# Fitting a minibinder to a charged and hydrophobic helical surface

A helical surface that mixes exposed aliphatic side chains with lysines and carboxylates poses a chemical problem: a partner must cover the nonpolar groups without stranding the charges among them. The target here, a cytosolic protein from Bacillota, presented such a site. All structures and binding effects described below were inferred by computation, and none was observed experimentally.

Target sequence: MGQESGVHEHDYEHKYRKQIVNRLARIEGHIRAVKEMTAEDRDCSEVLLQIAAVQKALDKAAKLLLKDHLENCVVKAVHHGNESKVLEDLTKALDSYIR

Starting minibinder, 77 residues: SPPLTEEERERKRRRLRRLNRRLRRLKREYKRSKAEEAARNAAQGSTEESEESQRLSREIRGTLLESDAVVDPLLNQ

The binder met the site with two helices. Each round altered the best design so far, called the reference, and was judged against it.

## 1. Leu16 to Phe and Val71 to Asp

Changing Leu16 to Phe and Val71 to Asp was predicted to weaken binding. Binder Leu16, in the first helix, had rested on target Ile98, and Val71, in the second, on target Lys67. The variant could not be placed reliably, perhaps because of the bulkier ring or the cost of partly burying a carboxylate.

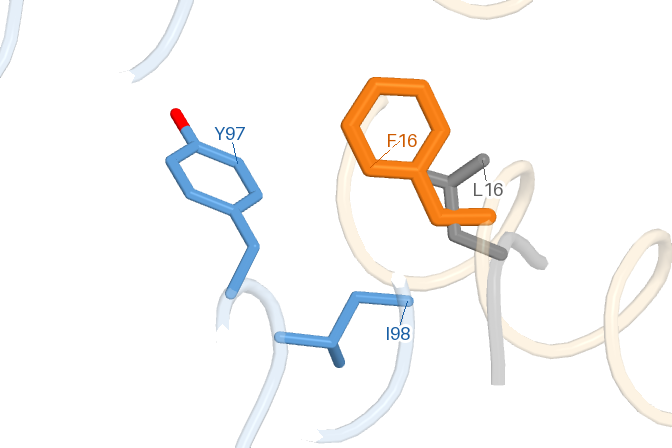
Leu16 to Phe is shown with the old side chain gray, the new one orange, and target Tyr97 and Ile98 blue. These views use one predicted model apiece and draw its polar contacts as dashes; some don't hold up in repeat predictions, and the text doesn't count them.

## 2. Leu16 to Tyr and Asn20 to Val

Leu16 to Tyr with Asn20 to Val was expected to hurt. Asn20, in the binder's first helix, had touched target Thr91 and Leu94 and hydrogen-bonded to Asp95, a bond that valine's side chain cannot make. No dependable complex emerged, and either change could have been responsible.

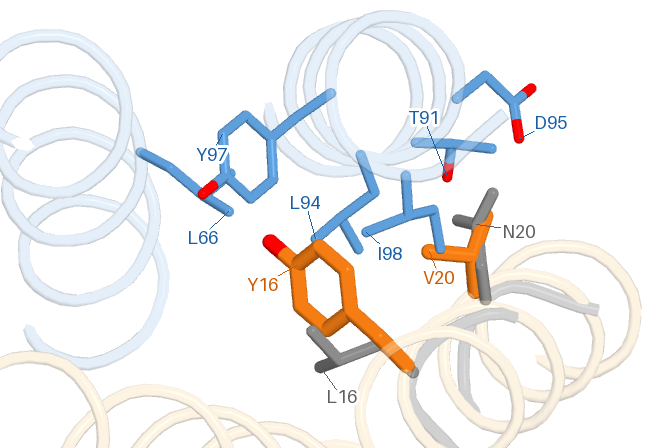
Asn20 to Val and Leu16 to Tyr are overlaid on the earlier pose, near target Leu94, Asp95 and Ile98.

## 3. Asn20 to His

The modelled interface improved when Asn20 was changed to His. Histidine kept the hydrogen bond to target Asp95 and packed against Leu94, Asp95 and Ile98, giving up Thr91. Its ring probably offered more packing surface while remaining polar. Elsewhere, binder Leu23 gained target Leu87, and binder Tyr30 shifted to target Glu83 and Ser84 as contacts with target Asn82 were lost. His20 entered the reference.

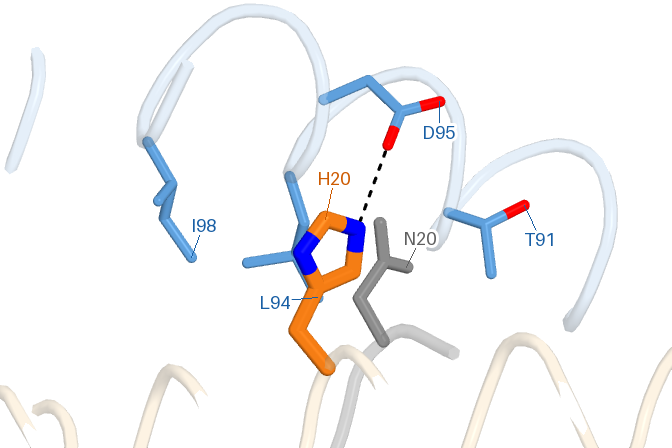
Asn20 to His is shown beside target Thr91, Leu94, Asp95 and Ile98.

## 4. Lys27 to Thr and Asp68 to Leu

Together, Lys27 to Thr and Asp68 to Leu were predicted to be severely damaging. The pair removed a salt bridge from each binder helix, one between Lys27 and target Glu88, the other between Asp68 and target Lys67. The resulting pose was uncertain, and this round could not separate the two effects.

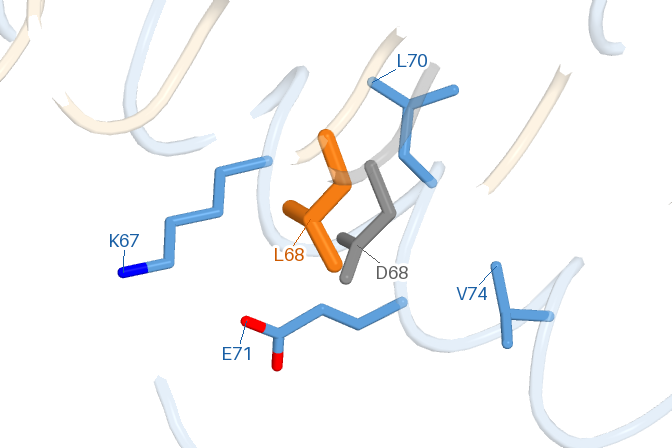
Asp68 to Leu is shown with target Lys67, Leu70, Glu71 and Val74.

## 5. Tyr30 to Phe and Leu64 to Tyr

With Tyr30 changed to Phe and Leu64 to Tyr, the modelled interface deteriorated sharply. Binder Tyr30 had lain against target Glu83 and Ser84, and binder Leu64, in the second helix, against target Val86. One change removed a hydroxyl and the other brought a large polar ring to an aliphatic contact, but no credible pose showed which mattered.

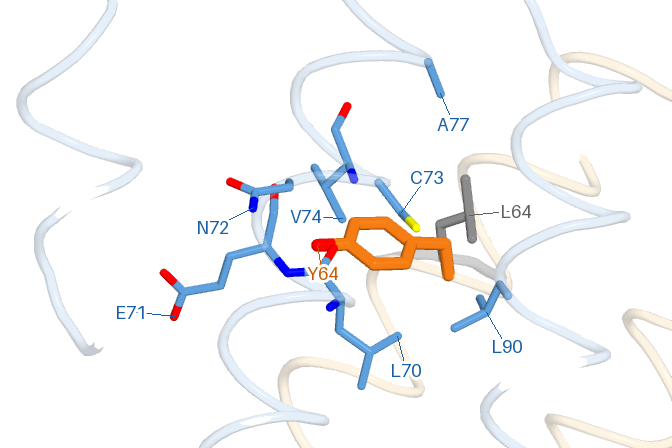
Leu64 to Tyr is overlaid on the earlier pose, among target Leu70, Cys73, Val74 and Leu90.

## 6. His20 to Val and Lys27 to Val

A variant carrying His20 to Val and Lys27 to Val was predicted to bind far more weakly. Its placement was unresolved, but valine could reproduce neither histidine's hydrogen bond to target Asp95 nor lysine's salt bridge to target Glu88. Two β-branched residues may also have destabilized the first helix.

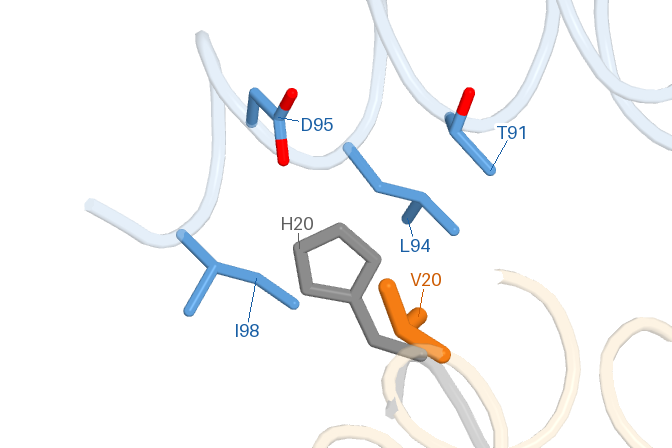
His20 to Val is superimposed on the earlier pose, beside target Leu94, Asp95 and Ile98.

## 7. Lys27 to Thr

Lys27 to Thr alone was expected to hurt greatly. Lysine had lain along target Leu87 while pairing with Glu88, and threonine, short and neutral, probably served neither role. No trustworthy pose remained. This change was sufficient to account for round 4, leaving the effect of binder Leu68 open.

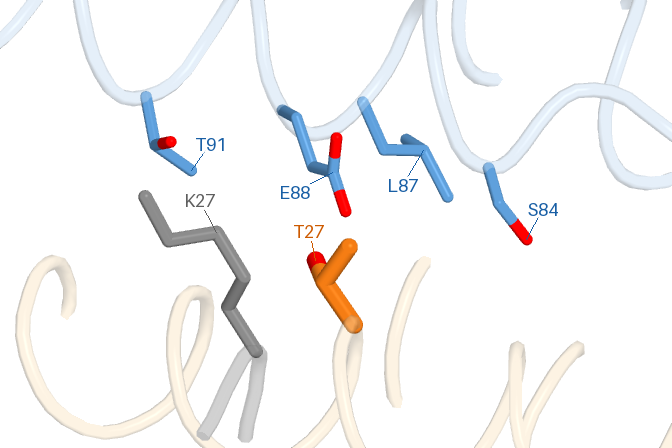
Lys27 to Thr is shown near target Ser84, Leu87, Glu88 and Thr91.

## 8. Leu23 to Gln and Tyr30 to Arg

Leu23 to Gln with Tyr30 to Arg was predicted to weaken binding greatly. Leu23, in the binder's first helix, had met target Leu87 and Leu90, unpromising neighbours for an amide. Arginine might have paired with target Glu83, which Tyr30 had touched, but the model was too uncertain to tell.

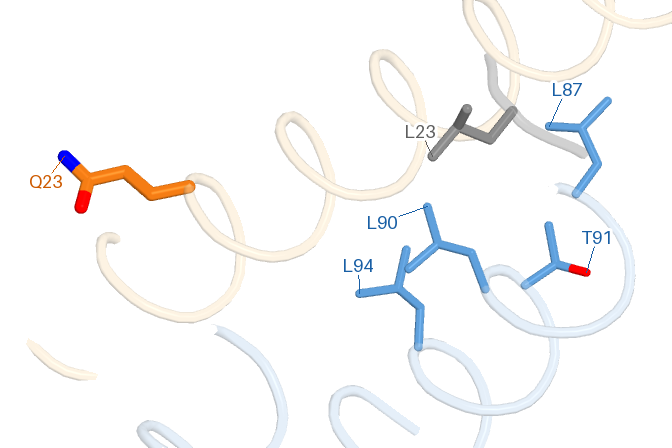
Leu23 to Gln is overlaid on the earlier pose, with target Leu87, Leu90, Thr91 and Leu94.

## 9. His20 to Lys and Asp68 to Tyr

The modelled interface deteriorated severely after His20 to Lys and Asp68 to Tyr, with no well-defined arrangement remaining. A flexible lysine may have replaced the histidine ring poorly against target Leu94, Asp95 and Ile98, while tyrosine could not keep the salt bridge to target Lys67.

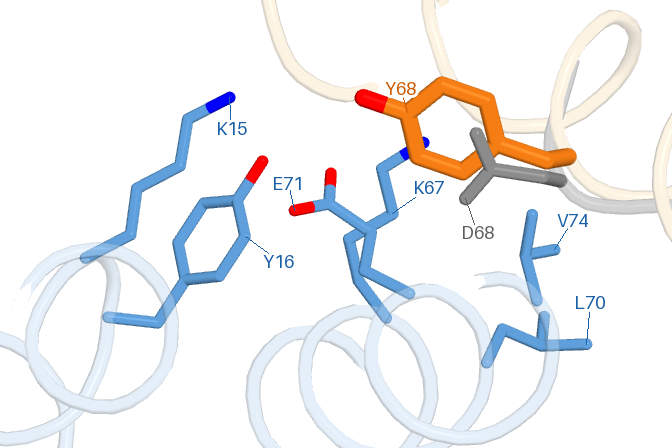
Asp68 to Tyr is superimposed on the earlier pose, near target Lys67, Leu70 and Glu71.

## 10. Arg61 to Tyr and Leu75 to Val

Two second-helix changes, Arg61 to Tyr and Leu75 to Val, were predicted to be highly damaging. Arg61 had formed a salt bridge with target Glu83, and Leu75 had reached target Lys63, Leu64 and Lys67. Lost charge and shortened reach were both plausible causes, although neither could be checked in a reliable structure.

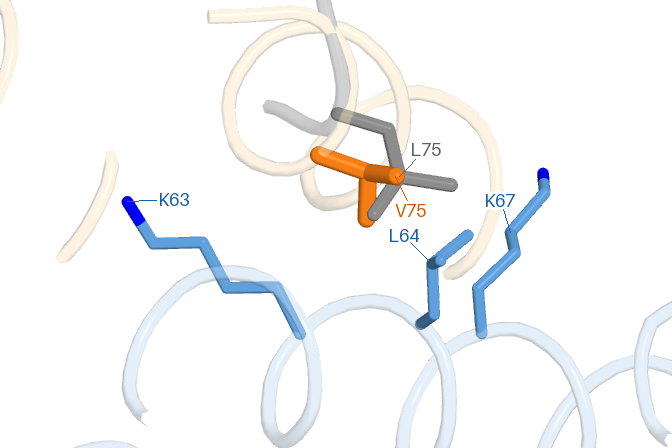
Leu75 to Val is shown against target Lys63, Leu64 and Lys67.

## 11. Tyr30 to Phe and Asp72 to Thr

Tyr30 to Phe with Asp72 to Thr was predicted to strengthen binding. Phenylalanine retained the contacts with target Glu83 and Ser84, suggesting that the hydroxyl was dispensable. In the binder's second helix, Thr72 replaced a salt bridge to target Lys67 with a hydrogen bond and removed a negative charge near target Glu71, possibly easing repulsion. Binder Arg61 gained target Ala77, while binder Leu23 lost target Leu87. Both changes were carried forward, their separate contributions unknown.

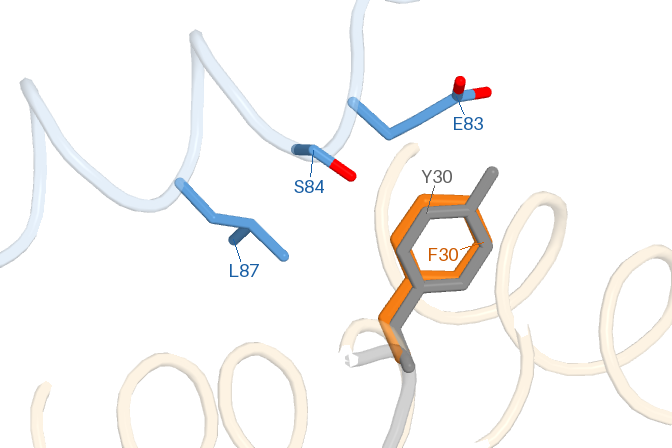
Tyr30 to Phe is shown beside target Glu83, Ser84 and Leu87.

## 12. His20 to Lys and Ile60 to Lys

Changing both His20 and Ile60 to Lys was expected to hurt badly. Ile60, in the binder's second helix, had contacted target Glu83 and Leu87, and His20 had bonded to target Asp95. Despite these nearby acids, no convincing complex formed, perhaps because both positions also had to cover hydrophobic surface.

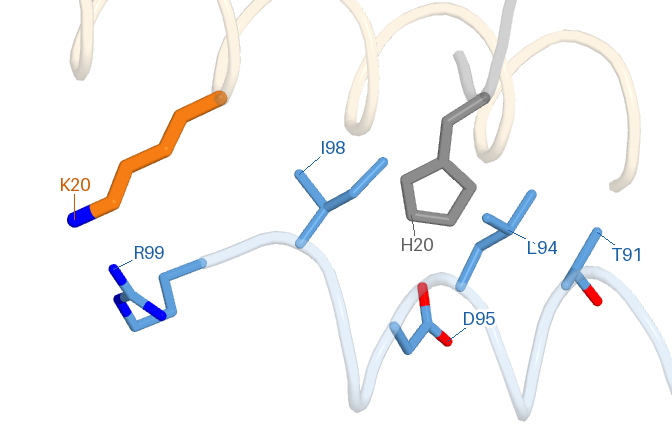
His20 to Lys is overlaid on the earlier pose, near target Leu94, Asp95, Ile98 and Arg99.

## 13. Leu64 to Tyr

With only Leu64 changed to Tyr, the design was predicted to bind much more weakly. The binder's leucine had fitted against target Cys73 and Val86, where tyrosine was probably too large or too polar, and the variant had no settled pose. This change could by itself explain round 5.

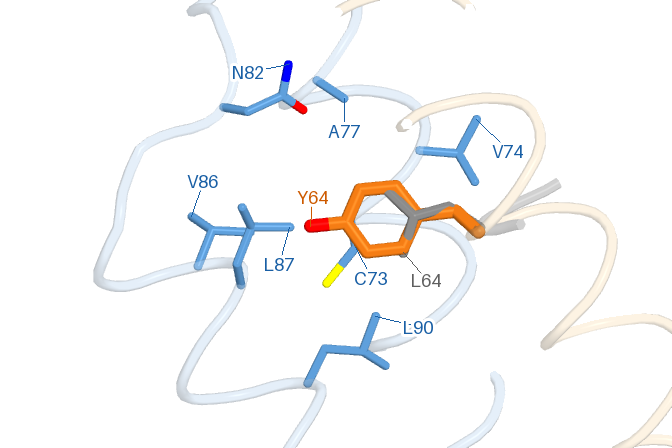
Leu64 to Tyr is shown among target Cys73, Val74, Val86 and Leu87.

## 14. Lys27 to Met and Leu74 to Tyr

Lys27 to Met with Leu74 to Tyr was predicted to be very damaging. In this reference, Lys27 touched target Leu87, while Leu74, late in the second helix, only grazed target Lys63. The variant's position was indeterminate, and these modest contacts did not explain so large an effect.

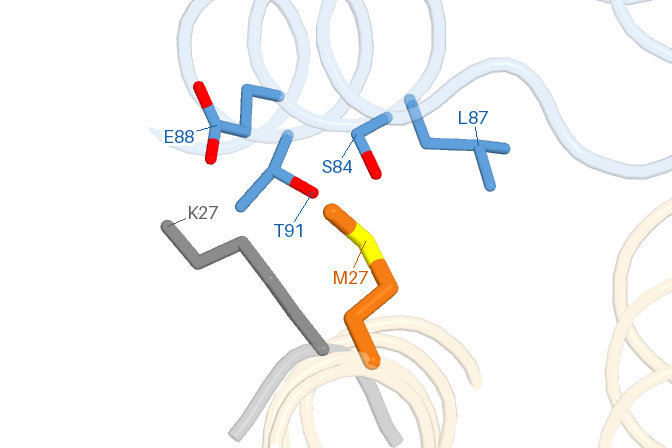
Lys27 to Met is shown with target Ser84, Leu87, Glu88 and Thr91.

## 15. Asp68 to Leu and Pro73 to Ala

Asp68 to Leu with Pro73 to Ala was predicted to be advantageous. Leucine gave up the salt bridge to target Lys67 but lay across Lys67, Leu70 and Glu71, removing another carboxylate from beside that glutamate. Binder Val71 gained target Leu66, although binder Thr72 lost its hydrogen bond. Binder position 73 made no lasting target contact before or after, but replacing proline may have steadied the second helix. Both changes joined the reference, and neither could be credited alone.

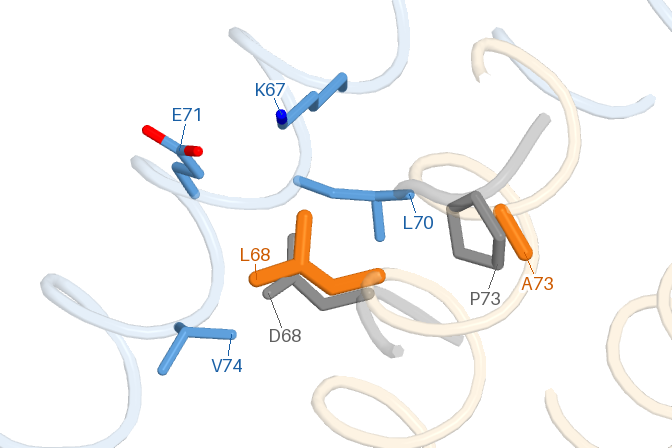
Asp68 to Leu and Pro73 to Ala are shown with target Lys67, Leu70, Glu71 and Val74.

## 16. Leu23 to Val

Shortening Leu23 to Val was predicted to weaken binding. Valine kept target Leu90 but exchanged Leu87 for Thr91. Binder Lys27 also lost target Leu87, and binder Leu64 lost target Val86. New contacts, including binder Phe30 with target Leu87, apparently did not compensate, and the reference stood.

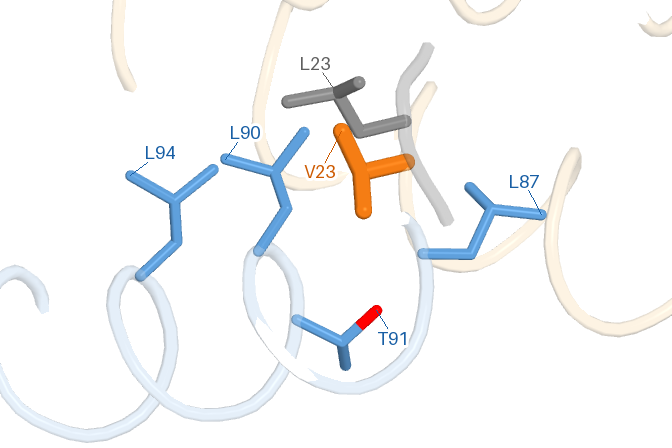
Leu23 to Val is shown near target Leu87, Leu90, Thr91 and Leu94.

## The resulting design and the preferences of the site

The best design came from round 15 and was predicted to bind far more tightly than the start. It carried Asn20 to His, Tyr30 to Phe, Asp68 to Leu, Asp72 to Thr and Pro73 to Ala.

Final sequence: SPPLTEEERERKRRRLRRLHRRLRRLKREFKRSKAEEAARNAAQGSTEESEESQRLSREIRGTLLESLAVVTALLNQ

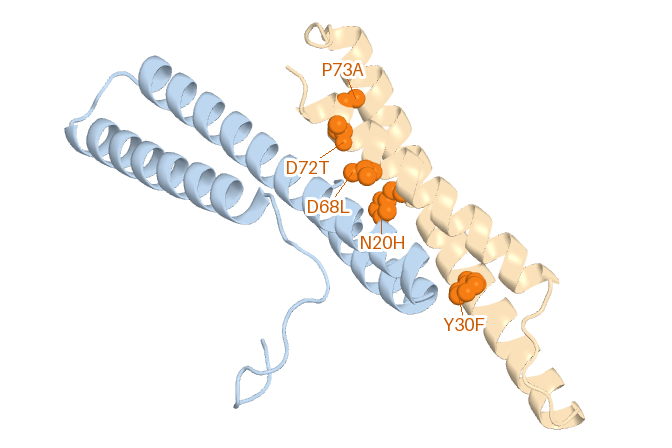
The final complex is shown with the target pale blue, the binder pale orange and the side chains that differ from the start as orange spheres.

On the binder's first helix, the predictions favored histidine at 20, which combined packing with a hydrogen bond to target Asp95, leucine at 23 to span target Leu87 and Leu90, and lysine at 27 to reach target Leu87 and Glu88. On the second, they favored leucine at 64 against target Cys73, Val74 and Val86. Single changes supported each of these preferences.

Paired changes pointed less directly to a binder with phenylalanine at 30, uncharged side chains at 68 and 72 near target Glu71, and alanine in place of proline at 73, while retaining Arg61 and aliphatic residues at 16, 60, 71 and 75. The predictions disfavored short β-branched replacements at 20, 23 and 27, tyrosine at 64, and, more tentatively, new charges at aliphatic packing positions.